# Antibody design against ribosomal protein S17

The target is 30S ribosomal protein S17 from Tremblaya princeps.

Target sequence: MARRRQGVVLRKVCPTTAVVALRSVRRHKLYKRSTVAVLRVFAHDPRRTTSAGSTATVRECRPVSRTKSWIVEYGA

Starting antibody Fv, with heavy and light chains each numbered sequentially: VH: EVQLVESGGGLVQPGGSLRLSCAASGFTFSDYAMNWVRQAPGKGLEWVGFIRSKKYGDTTEYSTSVKGRFTISRDNSKNTLYLQMNSLRAEDTAVYYCARDSSRYYLDFWGQGTLVTVSS VL: DIQMTQSPSSLSASVGDRVTITCRASSSISYVHWYQQKPGKAPKLLIYDTNSLQSGVPSRFSGSGSGTDYTLTISSLQPEDFATYYCQQSWDLYLTFGQGTKLEIK

Predicted starting complex, target first:
């Protein structure tokens, strides 16, 4: 099942491809600390709606290239 | 329920102009990208262009067959999509549909279409 | 532009038959959508994201495929399935449709 993630667009490789930073926060119950993991993904942007600095919702899709296995969801 | 109703089709001479309207109801119009798709008599579907939602500045994109001649616009206060067609040619004769874009890039709702006939 | 080539252009079949319509993309994509159009009517979405059935569409319709090759299948043809079927890609900016497959019921 494709998992939806929200992230910040770092840059555009081309008009239809965005690099999106996805963040997760893990809280270690024992140590009472939170850590932030950042994953940079290449996301397909069919409607060319992403720009650097904006937020985007992405989901995993079947890869069409070695690096592009995410797609931008439009709107909201 | 989602409804899309096109109007403004008719007979026009080559080189003429015509403006189509699509009245939208049953959804928050400004949140959605909207498409125009046309179908020549007895032929298949051809995408004409789209206009992005308000969030993305109502910007437009066009197929190469109409770029420079057609202009898509929207009035979000009136829930209405427009297609201004200039420099019409015989090959523009078609039924013109407006269609709502989904968040996953398929056209989930279509109007009934309006016929544009370009003949001398 | 990504071109979509449907086959066959038309076919005739009997009620109860299994019918398969194919759609080939000129380059690899992740998703195809399918539409049904009856004479004098607007197109109607049947299947989105290759294999997901739109609400209200009978379960005899199914879709499959990946890469460049996609299919629409009707498992047991009904009289109301007389229509033209279109595939559509929206992987690149310029949406393209297949040329259509006209399905006639014998």

All structures and binding changes described here are computed predictions, not measurements.

## Design 1

Can I order heavy Phe50Glu + light Trp91Tyr without worrying about losing binding?

Prediction: No, binding likely drops sharply. In the parent, heavy Phe50 lies against target Arg47, and light Trp91 covers target His44, Val64 and Ile71. The variant cannot be placed reliably on the target. Lost aromatic surface may be the cause, but either swap could be responsible.

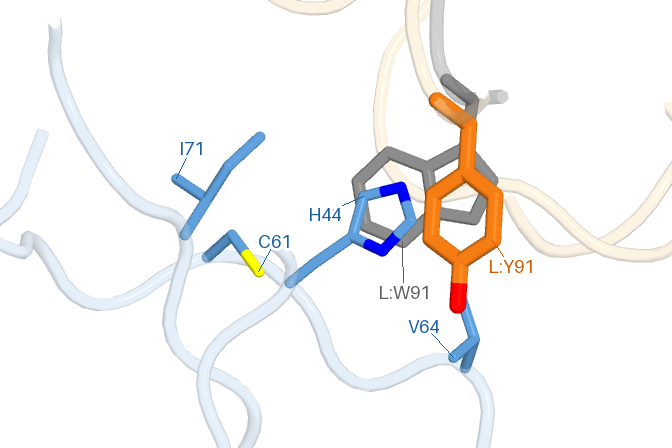
Light Trp91Tyr near target His44, Cys61, Val64 and Ile71, with the old side chain gray, the new one orange and target residues blue. Each close-up shows one of several predicted models, with close polar atoms joined by dashes; the text follows the consensus of the predictions, so the two can differ.

## Design 2

How would you characterise the binding outcome of heavy Asp101Glu?

Prediction: Improved binding. This CDR-H3 acid keeps its salt bridge to target Arg47, which also gains a hydrogen bond from heavy Asn35 and contact with light Leu95. Glutamate's extra reach may seat the arginine better between the chains, outweighing light Tyr31's lost contact with target Arg59. This design becomes the parent.

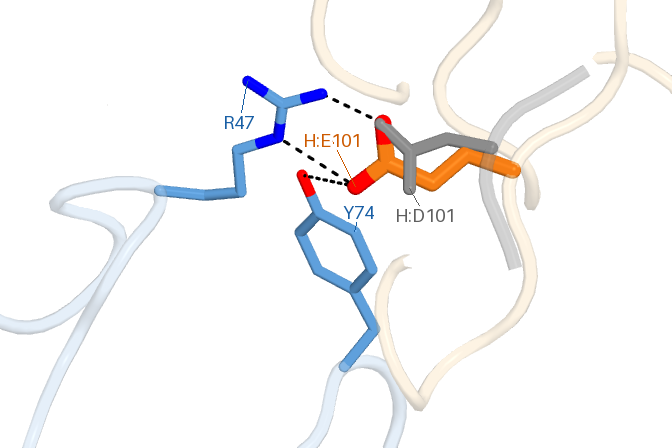
Heavy Asp101Glu with target Arg47 and Tyr74.

## Design 3

What does light Leu93Pro + Leu95Arg do to the strength of the complex?

Prediction: It weakens it greatly, leaving no dependable binding mode. Both CDR-L3 leucines touch target Arg47 in the parent, and Leu93 also hydrogen-bonds to it through its backbone. Proline could distort that loop, while the new arginine could repel the target's.

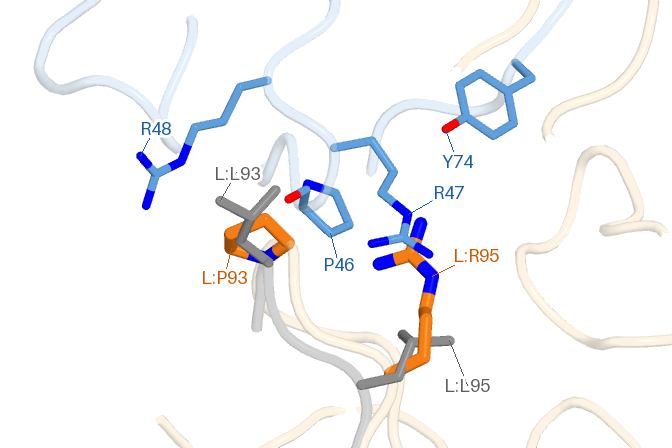
Light Leu93Pro + Leu95Arg laid onto the parent's pose, with target Pro46, Arg47, Arg48 and Tyr74.

## Design 4

Does heavy Lys55Arg weaken or strengthen the association with the target?

Prediction: It does neither. Both residues at this CDR-H2 position hydrogen-bond to the backbone of target Ala76, and arginine adds contact with target Gly75. Either long, positive side chain seems adequate, and the parent stays.

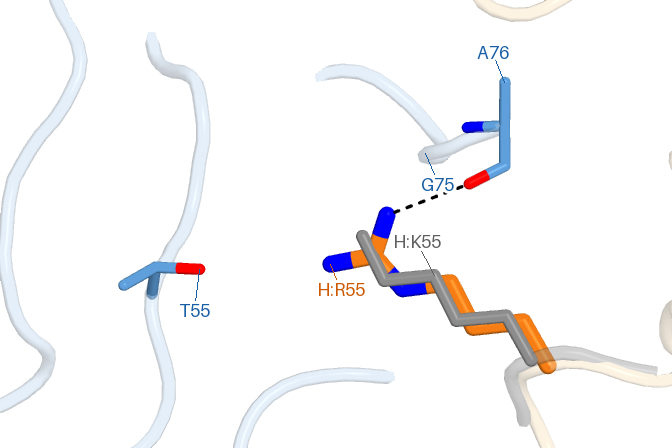
Heavy Lys55Arg with target Thr55, Gly75 and Ala76.

## Design 5

Would heavy Asp31Asn + light Leu95Phe be a stronger or a weaker candidate?

Prediction: Stronger, it seems. Light Phe95 keeps the leucine's contact with target Arg47, and an aromatic face generally suits arginine's flat, charged end. Heavy Asn31 grazes target Ala76, where aspartate had no lasting contact, and heavy Ser53 gains a hydrogen bond to target Tyr74. The credit cannot be divided, and both swaps enter the parent.

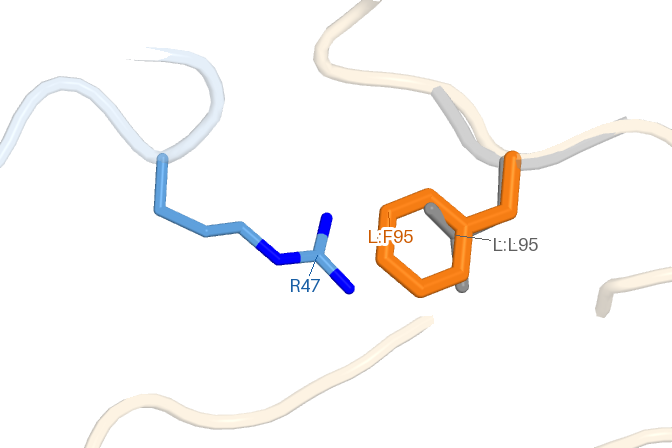
Light Leu95Phe with target Arg47.

## Design 6

Can I order heavy Tyr56Thr + light Ile29Asn without risking binding?

Prediction: No, binding likely drops. Heavy Tyr56 rests against target Thr49 and Tyr74 and hydrogen-bonds to the Gly75 backbone, whereas threonine reaches only Thr49. Light position 29 loses its faint contact with target Val64. Shortening the tyrosine is the more obvious suspect, though it is not tested alone.

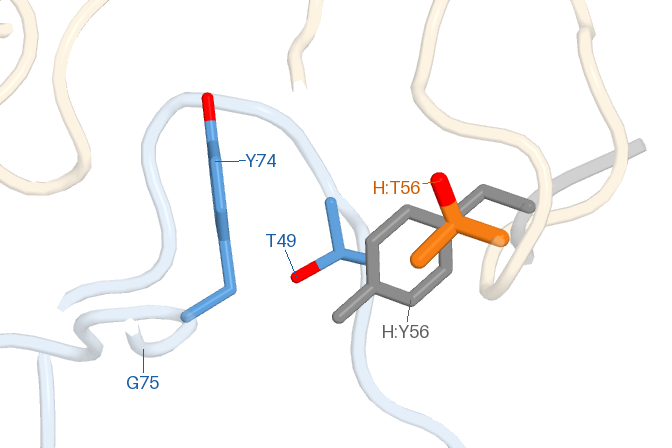
Heavy Tyr56Thr with target Thr49, Tyr74 and Gly75.

## Design 7

What is the binding outcome of heavy Arg104Ser + Tyr105Phe + light Tyr31Trp + Leu93Met?

Prediction: Impaired binding. Heavy Ser104 escapes the like charge of target Arg59 but trades a salt bridge with target Glu73 for hydrogen bonds to Glu73 and Arg4. Heavy Phe105 keeps the ring contacts but loses hydrogen bonds to the backbone of target Val72 and Tyr74. Light Trp31 touches more of the target, and light Met93 matches leucine. The polar losses in CDR-H3 may outweigh the added packing.

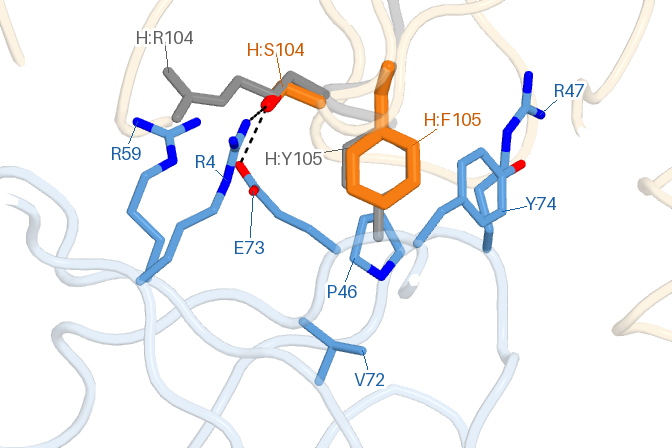
Heavy Tyr105Phe + Arg104Ser with target Arg4, Pro46, Arg47, Arg59, Val72, Glu73 and Tyr74.

## Design 8

What does heavy Ala33Ile + Lys55Arg + light Ser30Ala + Ser90Val do to the strength of the complex?

Prediction: It strengthens it. Heavy Ile33 in CDR-H1 touches both target Arg47 and Tyr74, where alanine reached only Tyr74, and adds a backbone hydrogen bond to the latter. Light Val90 settles against target Pro46, which serine only skimmed. Heavy Arg55 now hydrogen-bonds to target Thr55, while light Ala30 gives up serine's bond to target Arg62.

Lys55Arg alone made little difference on an earlier parent, so fuller hydrophobic packing is a plausible but unproven explanation. All four swaps enter the parent.

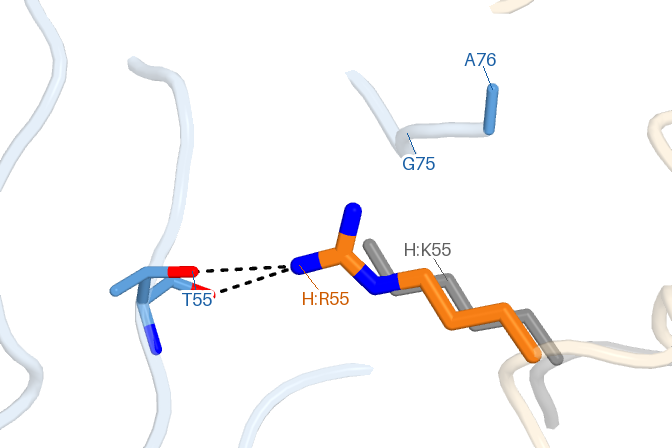
Heavy Lys55Arg with target Thr55, Gly75 and Ala76.

## Design 9

Does light Tyr31Arg weaken or strengthen the association?

Prediction: It does neither. The CDR-L1 tyrosine leans on target Ile71, while arginine only brushes Ile71 and Cys61. The salt bridge from light Asp49 to target Arg59 also disappears. These losses bring no clear penalty, suggesting that this patch contributes little. The parent stays.

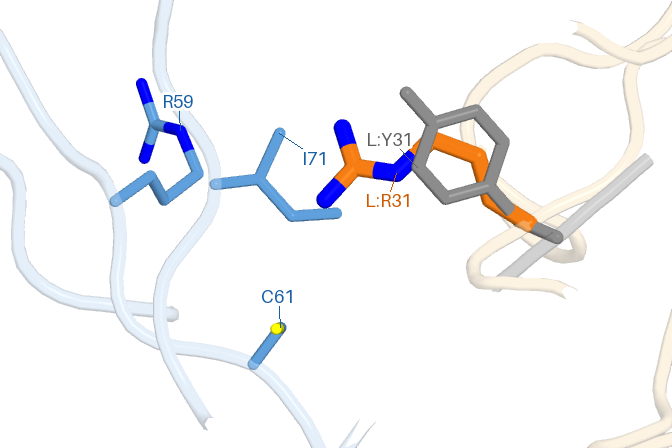
Light Tyr31Arg with target Arg59, Cys61 and Ile71.

## Design 10

Would heavy Tyr56Leu + Ser102Met + Ser103Asp + light Leu93Trp be a stronger or a weaker candidate?

Prediction: Weaker, it seems. Heavy Leu56 loses the hydrogen bond to target Gly75, as threonine did. Heavy Asp103 gains a backbone bond to target Tyr74 but puts negative charge beside target Glu73. Light Trp93 keeps its backbone bonds yet loses leucine's packing against target Arg47 and Arg48. Any of these could contribute, while heavy Met102, like serine, scarcely meets the target.

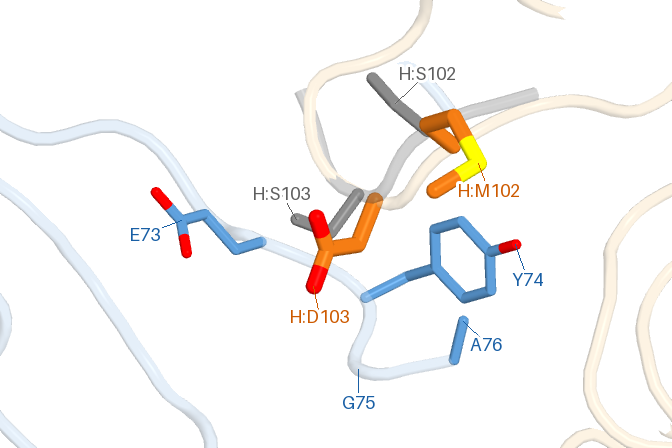
Heavy Ser103Asp + Ser102Met with target Glu73, Tyr74, Gly75 and Ala76.

## Design 11

Can I order heavy Glu101Arg and expect to keep binding?

Prediction: No, binding likely falls steeply, and no credible complex emerges. The swap replaces the salt-bridge partner of target Arg47 with a bulkier residue of like charge. Together with the aspartate comparison, this suggests that the position needs an acid of suitable length.

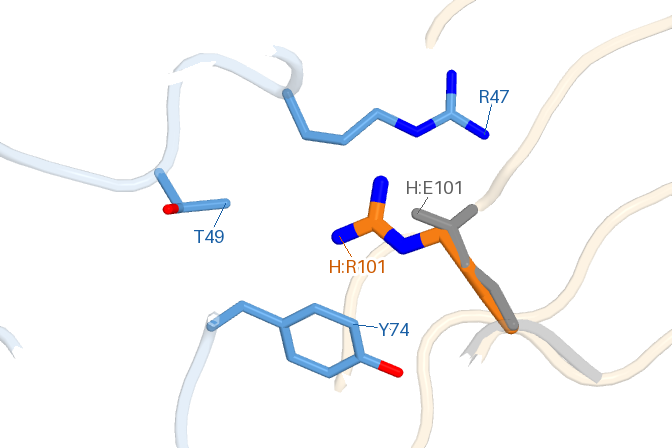
Heavy Glu101Arg laid onto the parent's pose, with target Arg47, Thr49 and Tyr74.

## Design 12

How would you characterise the binding outcome of heavy Ser53Phe?

Prediction: Essentially unchanged binding. This CDR-H2 serine only grazes target Gly75, whereas phenylalanine spreads over target Tyr74, Gly75 and Ala76. Heavy Tyr105 meanwhile loses contact with Tyr74, which may offset the gain. The parent stays.

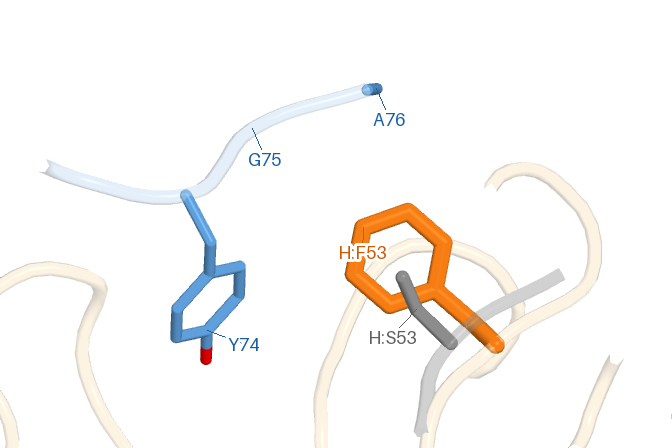
Heavy Ser53Phe with target Tyr74, Gly75 and Ala76.

## Design 13

What does light Tyr31Met + Tyr94Thr do to the strength of the complex?

Prediction: Nothing notable. Light Met31 takes over the contact with target Ile71, and light Thr94 stays as marginal to target Arg47 as tyrosine was. Neither position appears to need a ring, and the parent stays.

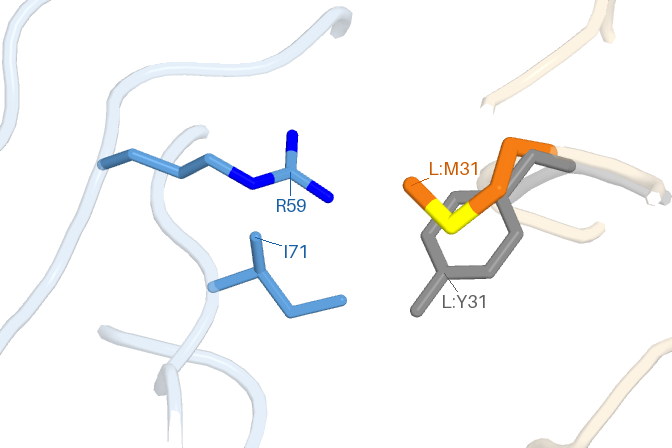
Light Tyr31Met with target Arg59 and Ile71.

## Design 14

Does heavy Tyr32Ser + Arg52Gln + Arg104Tyr + light Phe95Trp weaken or strengthen the association?

Prediction: It weakens it severely, and the binder's placement becomes uncertain. In the parent, heavy Arg52 hydrogen-bonds to the backbone of target Arg47, light Phe95 flanks that residue, and heavy Arg104 pairs with target Glu73. Heavy Tyr32 is peripheral. Lost polar contacts or crowding by tryptophan could be responsible.

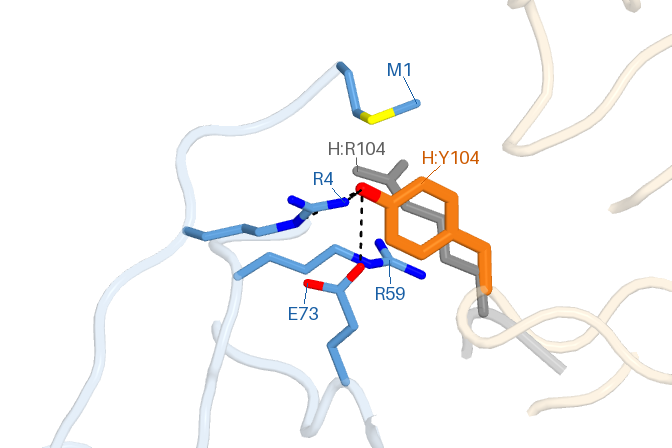
Heavy Arg104Tyr with target Met1, Arg4, Arg59 and Glu73.

## Design 15

Would heavy Ile33Pro + Arg52Val + Arg55Tyr + light Phe95Ile be a stronger or a weaker candidate?

Prediction: Much weaker, it seems, with no trustworthy bound arrangement. Heavy Ile33, heavy Arg52 and light Phe95 all meet target Arg47 in the parent, and heavy Arg55 bonds to target Thr55. Proline lacks a backbone NH, and valine's side chain cannot hydrogen-bond. Disruption around Arg47 is plausible, but no swap is isolated.

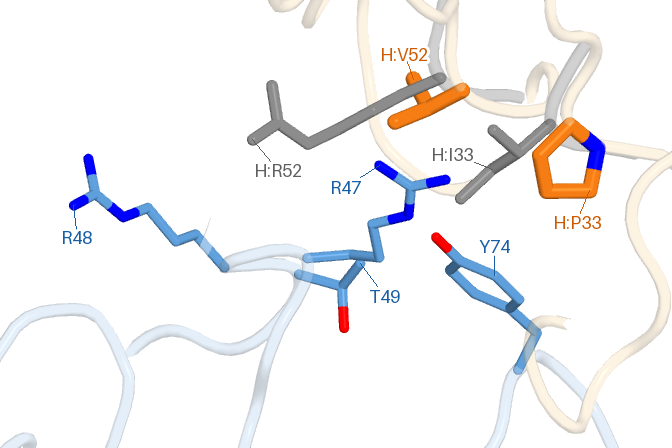
Heavy Ile33Pro + Arg52Val with target Arg47, Arg48, Thr49 and Tyr74.

## Design 16

Can I safely order heavy Tyr32Asn + Phe50Leu + Tyr56Phe + Tyr105Lys?

Prediction: No, binding likely drops heavily, and the model finds no convincing fit. The parent's heavy Tyr105 nestles among target Pro46, Arg47, Ile71, Val72 and Tyr74, so lysine would bring positive charge to largely nonpolar surroundings beside an arginine. Losing the heavy Phe50 ring and Tyr56 hydroxyl may add to the cost.

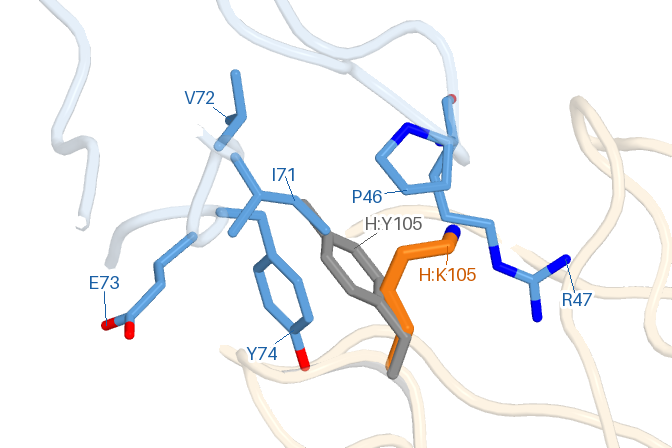
Heavy Tyr105Lys laid onto the parent's pose, with target Pro46, Arg47, Ile71, Val72, Glu73 and Tyr74.

## Design 17

What is the binding outcome of heavy Tyr32Glu + Arg55Gly?

Prediction: Impaired binding. Glycine gives up heavy Arg55's hydrogen bonds to target Thr55 and its contact with target Gly75 and Ala76. Heavy Glu32 makes no lasting contact, and neighbouring Ile33 loses its contact with target Arg47 and its bond to Tyr74. Either swap may loosen the heavy chain's hold.

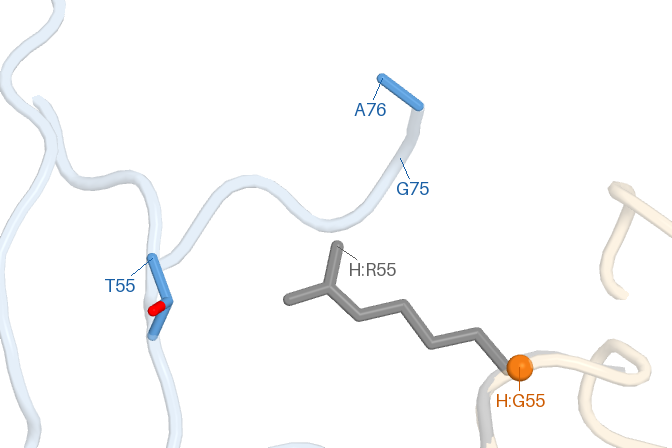
Heavy Arg55Gly with target Thr55, Gly75 and Ala76.

## Design 18

What does heavy Tyr32Arg do to the strength of the complex?

Prediction: Nothing notable. Both side chains only skim target Tyr74, so the ring seems dispensable. The parent stays.

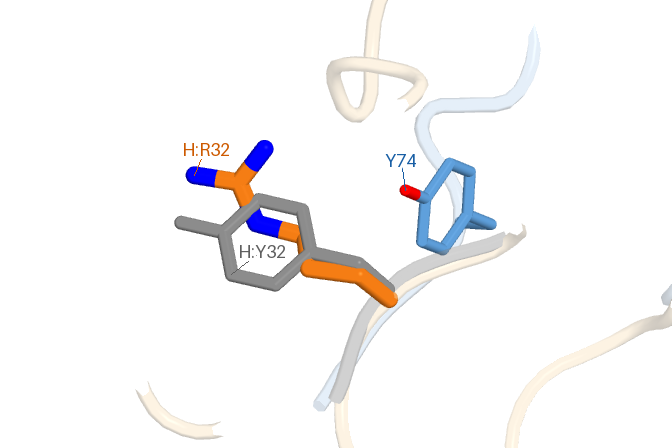
Heavy Tyr32Arg with target Tyr74.

## The best design

Design 8 is the best overall and is predicted to bind far better than the starting antibody. It carries heavy Asp31Asn + Ala33Ile + Lys55Arg + Asp101Glu and light Ser30Ala + Ser90Val + Leu95Phe.

Final sequence: VH: EVQLVESGGGLVQPGGSLRLSCAASGFTFSNYIMNWVRQAPGKGLEWVGFIRSKRYGDTTEYSTSVKGRFTISRDNSKNTLYLQMNSLRAEDTAVYYCARESSRYYLDFWGQGTLVTVSS VL: DIQMTQSPSSLSASVGDRVTITCRASSSIAYVHWYQQKPGKAPKLLIYDTNSLQSGVPSRFSGSGSGTDYTLTISSLQPEDFATYYCQQVWDLYFTFGQGTKLEIK

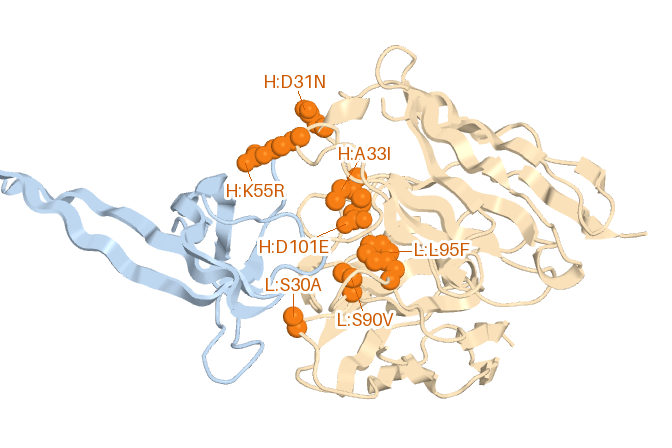
The final complex, with the target pale blue, the binder pale orange and side chains that differ from the start as orange spheres.

## What this target wants

The predictions favor a binder that encloses target Arg47. The clearest preference is for an acid at heavy 101, with glutamate ahead of aspartate. Around it, the favored design has aromatic rings at heavy 50 and light 95, hydrophobic side chains at heavy 33 and light 90 and 93, and hydrogen-bonding Asn35 and Arg52 on the heavy chain.

Along the target's tail, from Ile71 to Ala76, the predictions favor tyrosines at heavy 56 and 105, which combine packing with hydrogen bonds to the target backbone. They also favor keeping heavy Arg104 opposite target Glu73, a long basic residue at heavy 55, and light Trp91 against target His44 and Val64. These preferences rest largely on combined swaps and are less certain.

Heavy 32 and 53 and light 31 and 94 tolerate some change without predicted gain. The predictions argue most firmly against positive charge facing target Arg47, and more tentatively against an acid beside target Glu73, prolines at contacting loop positions, and stripping rings or hydroxyls from the central aromatic residues.